# Mutations in a minibinder against an Actinomycetota glutaredoxin

A tryptophan on a surface loop is the most distinctive residue of this site on a glutaredoxin family protein from Actinomycetota. An arginine follows it in the chain, and a nearby helix presents a histidine, a leucine and an aspartate. Nothing here is measured in a lab: structures and effects alike are computed predictions.

Target sequence: MVVLTRAGCHLCDDAIAIVQAVCAETGDTWATRDIDADPELRRRYTDEVPVTFVDGAQHDYWRVDPSRLRTALTARRR

Starting binder, 85 residues: SIKMIALRLIREAGGDPEAAYNLVKAEVEAYRSAHGKEEAIRFIPRLVNDLKRILDSNSSDKRYMAETYAVINAAIDVNEEVAAQ

In silico complex, binder last:
Amino acid sequence: MVVLTRAGCHLCDDAIAIVQAVCAETGDTWATRDIDADPELRRRYTDEVPVTFVDGAQHDYWRVDPSRLRTALTARRR
Amino acid sequence: SIKMIALRLIREAGGDPEAAYNLVKAEVEAYRSAHGKEEAIRFIPRLVNDLKRILDSNSSDKRYMAETYAVINAAIDVNEEVAAQ
């Protein structure tokens, strides 16, 4: 899964901590992408970061719920 | 301005989650009464983004960060409630 982030973003740090913990449980890989390194991502997502994506589909923005994320990651394996 | 509203909400809520929720909800309703439903819906994301900027600009003040977080969480909660209507 992917998390769109921005440097110095406290909500982004909170979301990363949740994603890291849940993915460690489920065995899923995850990565971050800094929106300021890509003008199109910056333009499109600047007001929504942190944005979480599961298999290229947007899962959530601003916050991520661990239970909803866990369900989404395990459901896609089925 | 929405930034001035954000600063006032942080001060008035004083870090209390329930007070923050009630104050944000009252502010959204006041905005709806003044500008209509569509503008009130657009107001909430703008408020959240101003609060995010305030949070990230004040990283050295843990108490003020906690007070700001309370209002951020309240604003996101209200946004989710409005989206569910």

The starting design is the first lead. On its helix 3, P45 and V48 rest against target W62, while N49, K52 and D56 hydrogen-bond to the target backbone. On helix 4, Y69 and I72 cover target L11, and N73, I76, D77 and E80 surround target R63. All mutations are in the binder.

## S59D and I72H

Together, S59D and I72H are predicted to be very harmful. In the lead, loop residue S59 grazes target H10, and I72 lies against target L11. The mutant cannot be placed reliably, but a polar histidine may be a poor partner for that leucine.

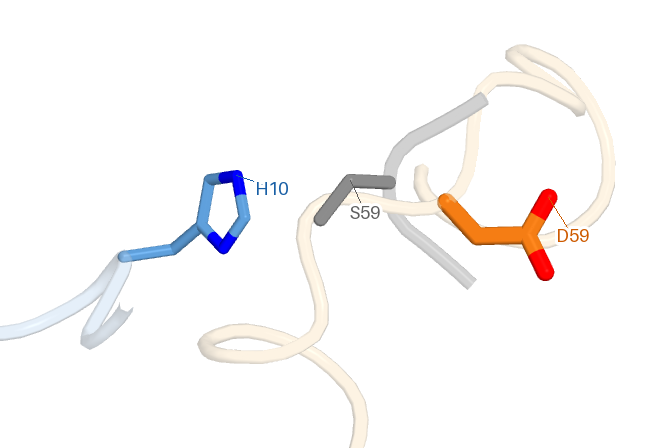
S59D overlaid on the lead's pose near target H10, with the old side chain gray, the new one orange and target residues blue. Only one of the repeated predictions is pictured each time, with dashes for its possible hydrogen bonds; only those that persist from model to model count as bonds in the text.

## I72L and E80Q

Predicted affinity increases with I72L and E80Q. Leucine keeps the nonpolar contact with target L11, while glutamine gives up the salt bridge to target R63 and only brushes it. These contacts do not explain the gain. The mutant becomes the current lead.

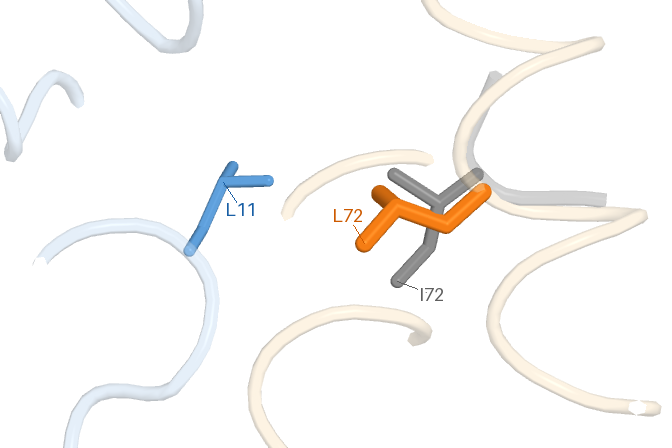
I72L beside target L11.

## V48I and D56E

With V48I and D56E, predicted affinity decreases sharply. In the lead, V48 touches target W62, and D56 sits against target C9 and H10, hydrogen-bonding to the H10 backbone. No dependable pose emerges for the mutant. Each mutation adds a carbon, which may be more than these sites accommodate.

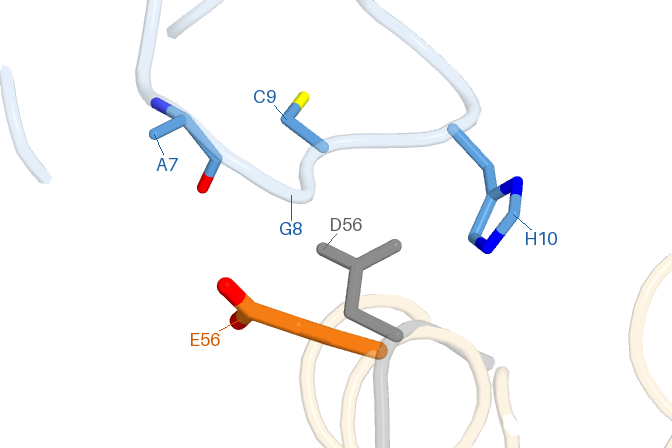
D56E overlaid on the lead's pose near target G8, C9 and H10.

## P45I and M65Q

The P45I and M65Q pair is predicted to be harmless, though it brings no clear gain. Isoleucine meets target W62 as proline does, and on helix 4, Q65 replaces methionine's packing against target H10 with a hydrogen bond. Binder D56 also gains a bond to H10, while S59 loses touch with it. The current lead is kept.

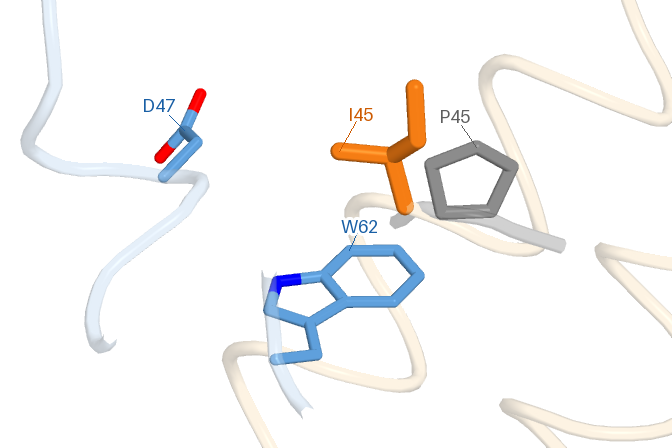
P45I beside target D47 and W62.

## P45E and I76V

Combining P45E with I76V is predicted to be highly harmful. The lead's P45 and I76 both touch target W62, and I76 also meets R63. The mutant's placement is uncertain. Glutamate may be repelled by target D47 and E48, and the smaller valine may cover the tryptophan less well.

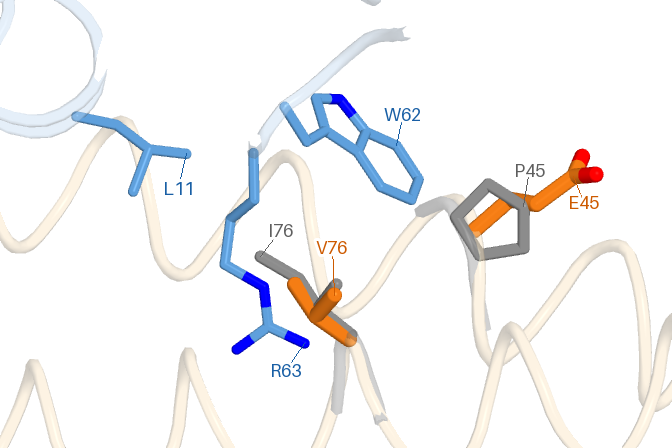
I76V and P45E overlaid on the lead's pose, with target L11, W62 and R63.

## L72I and I76L

L72I and I76L bring a large decrease in predicted affinity. The lead's L72 contacts target L11 and its I76 contacts W62 and R63, whereas the mutant has no trustworthy pose. Both swaps preserve size and hydrophobicity, suggesting that shape matters. Since the starting design accommodates I72, suspicion falls more on I76L.

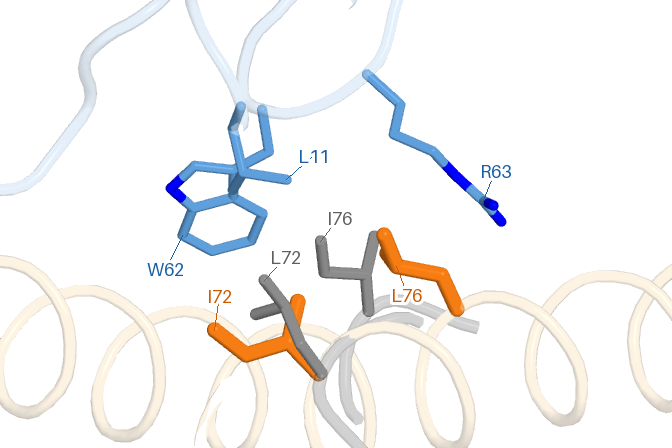
I76L and L72I with target L11, W62 and R63.

## P45Y and L72I

P45Y with L72I is predicted to be helpful. Where proline touches only target W62, tyrosine lies against E48, Y61 and W62 and hydrogen-bonds to E48 and Y61. Position 72 stays on target L11. Elsewhere, binder D56 and N79 gain hydrogen bonds to target H10 and Y61, respectively, binder Y69 gains contact with L11, and S59 leaves H10.

The ring's wider reach plausibly explains the gain, although P45Y is not tested alone. This mutant becomes the current lead, carrying Y45, Q80 and the original I72.

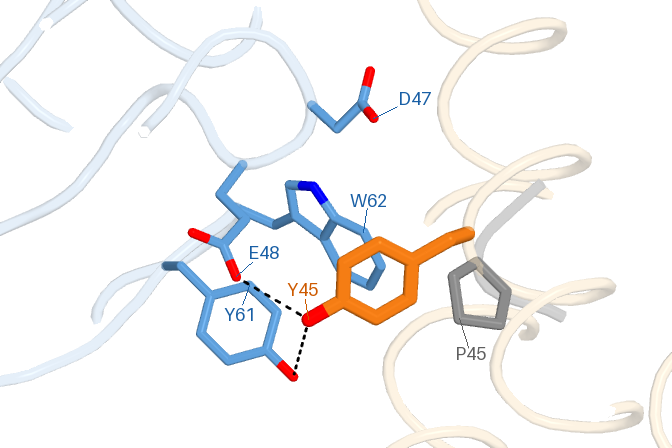
P45Y among target D47, E48, Y61 and W62.

## Y45F and N73Y

Predicted affinity is essentially unchanged by Y45F and N73Y. Phenylalanine stays against target Y61 and W62 but loses the E48 contact and tyrosine's hydrogen bonds. Y73 gives up asparagine's bonds to target R63 and merely skims D14 and R63, while binder Y69 leaves L11. The ring at 45 may therefore matter more than its hydroxyl. Neither mutation is carried forward.

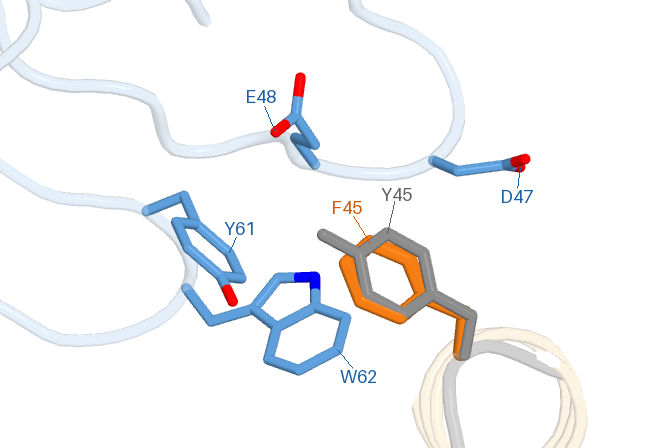
Y45F among target D47, E48, Y61 and W62.

## D56E and D77E

The mutant carrying D56E and D77E shows a steep decrease in predicted affinity. E56 retains the contacts with target C9 and H10, hydrogen bonds included, and also reaches G8. E77, however, loses the salt bridge to target R63, and binder Y69 no longer packs against D14. The charges are unchanged, so their positioning is the likelier problem.

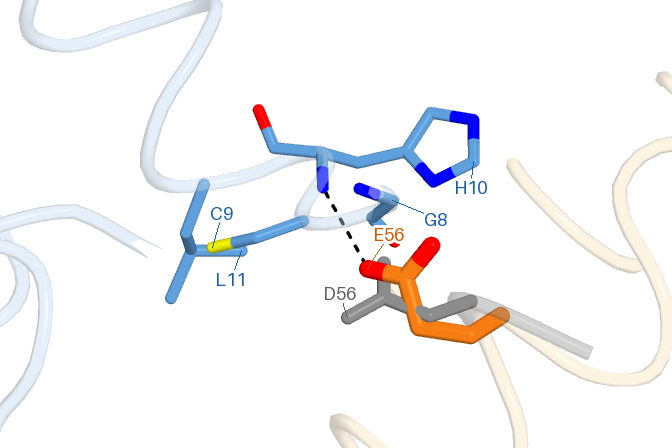
D56E beside target G8, C9, H10 and L11.

## N49Q and N73D

N49Q and N73D are jointly predicted to be very harmful. Q49 still touches target D47 but loses asparagine's hydrogen bond to its backbone. D73 exchanges hydrogen bonds to target R63 for a salt bridge. Glutamine may be too long to meet the backbone, though a cost from the added charge cannot be excluded.

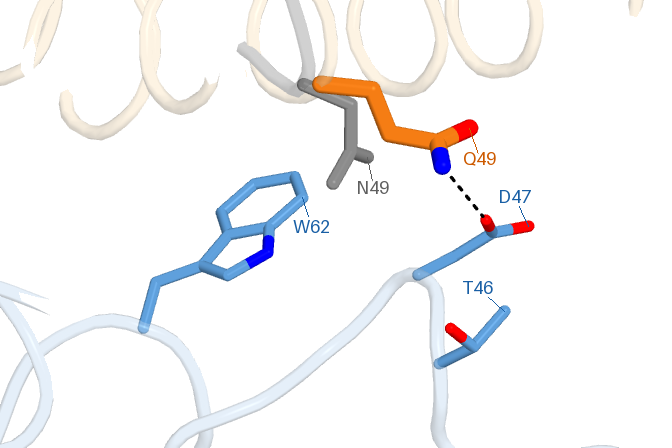
N49Q near target T46, D47 and W62.

## N49L and D56F

Predicted affinity decreases greatly with N49L and D56F. Leucine stays against target D47, but its side chain cannot hydrogen-bond. Phenylalanine loses aspartate's hold on target C9 and H10 and only grazes G8, while binder Y69 shifts its packing from D14 to H10. Exposed backbone groups need polar partners, which probably accounts for the loss.

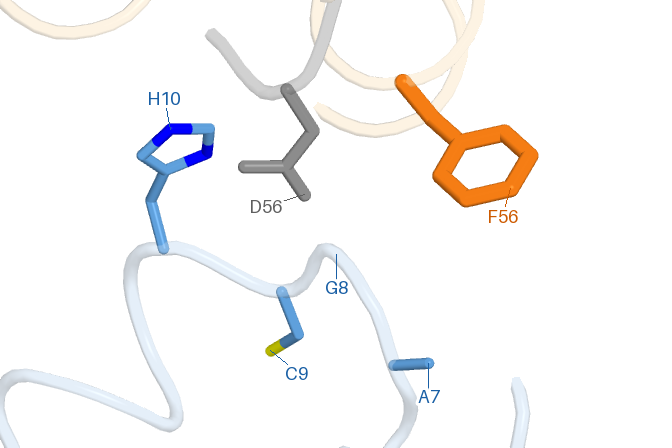
D56F near target G8, C9 and H10.

## L55I and Q80M

Pairing L55I with Q80M is predicted to be harmful. On helix 3, L55 rests against target H10, which isoleucine scarcely reaches. M80, like glutamine, has only marginal contact with target R63. Looser packing on the histidine may be responsible, even though binder Y69 gains a hydrogen bond to its backbone.

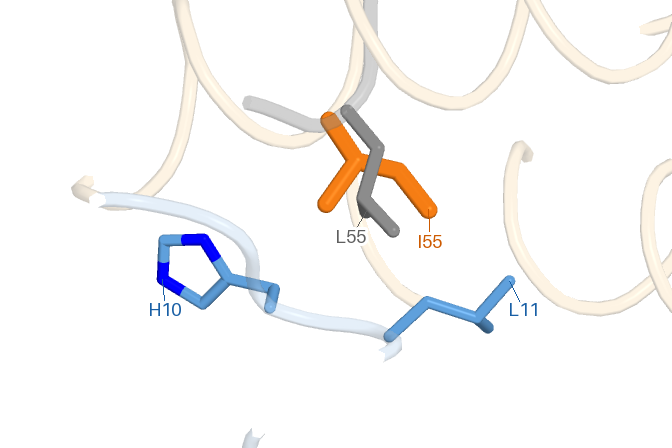
L55I beside target H10 and L11.

## Y45L and V48W

Y45L and V48W decrease predicted affinity severely. The lead's Y45 spans target E48, Y61 and W62, with V48 also on W62, but the mutant finds no convincing pose. Losing the ring at 45, crowding W62 with a tryptophan at 48, or both could be the cause.

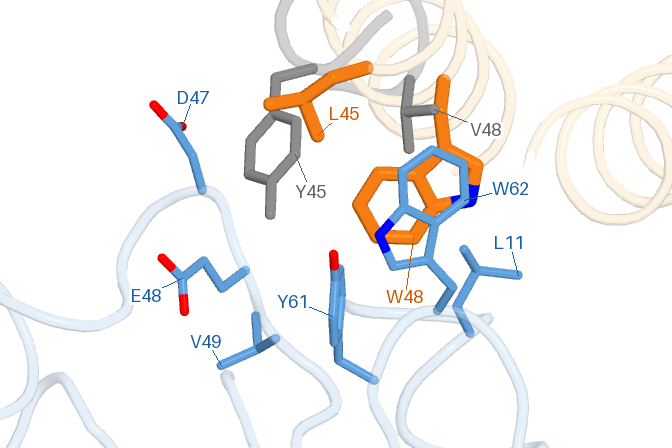
Y45L and V48W with target residues including E48, Y61 and W62.

## K52S and Y69V

Introducing K52S and Y69V is predicted to be strongly harmful. In the lead, both residues lean on target L11, with K52 hydrogen-bonding to the backbone of target V49 and Y69 to target D14. The mutant's contacts are unresolved, but serine and valine are probably too short for these roles.

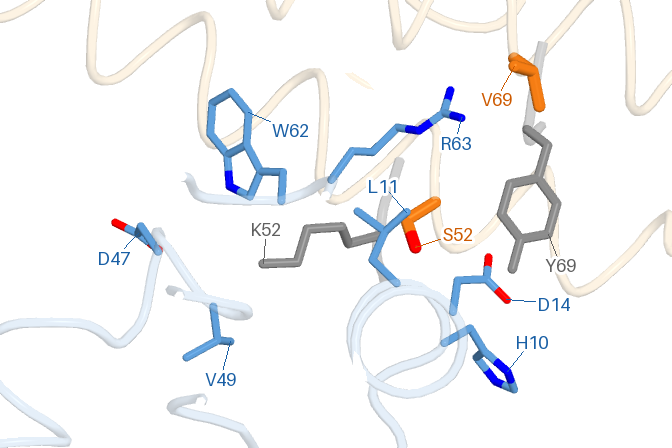
K52S and Y69V with target residues including L11, D14 and V49.

## Y69D and I76F

For Y69D with I76F, the decrease in predicted affinity is large. The mutations replace the tyrosine on target L11 and D14 and the isoleucine on W62 and R63, and no reliable complex results. Aspartate may repel D14, and phenylalanine may be too bulky beside W62.

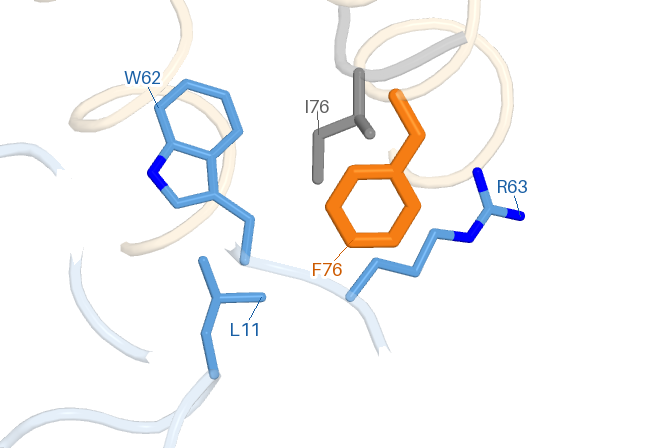
I76F near target L11, W62 and R63.

## N49L and L55F

N49L together with L55F is predicted to be very harmful. L49 again touches target D47 without the backbone hydrogen bond. F55 reaches target L11 as well as H10, and binder S59 gains contact with H10. However, binder D56 leaves target C9, and Y69 loses both its packing and its bond to D14. The larger ring may displace its neighbors, but its effect cannot be separated from that of N49L.

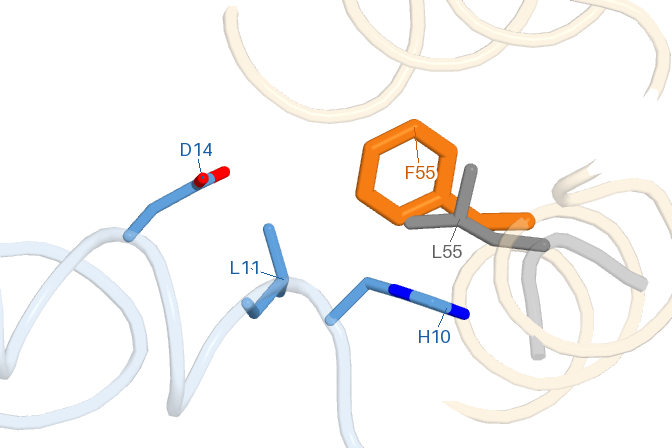
L55F beside target H10, L11 and D14.

## The final design: P45Y and E80Q

The best design overall is the lead obtained with P45Y and L72I. It differs from the start only by P45Y and E80Q, has higher predicted affinity, and forms a confidently modelled interface.

Final sequence: SIKMIALRLIREAGGDPEAAYNLVKAEVEAYRSAHGKEEAIRFIYRLVNDLKRILDSNSSDKRYMAETYAVINAAIDVNQEVAAQ

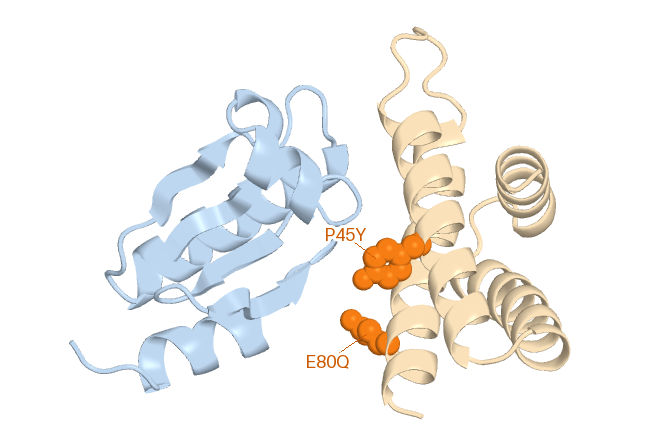
The final complex, with the target pale blue, the binder pale orange and the P45Y and E80Q side chains as orange spheres.

## What this target wants from a binder

Because the mutations come in pairs, preferences at single positions are inferences. Around target Y61 and W62, the predictions favor an aromatic ring at binder position 45, supported by valine at 48, isoleucine at 76 and asparagine at 79. Against target H10, L11 and D14, they favor leucine at 55, tyrosine at 69 and isoleucine or leucine at 72.

The favored polar side chains are those with the right reach: binder N49, K52 and D56 for the target backbone at D47, V49 and H10, and binder D77 for the salt bridge to R63. Positions 65 and 80 accept glutamine, and the hydrogen bonds from 73 appear dispensable.

The predictions argue against lengthening the side chains at 49, 56 and 77, making 49 or 56 nonpolar, shortening 52 or 69, and changing size or branching at 48, 55 or 76. New acidic residues near the target's D14, D47 and E48 also appear best avoided.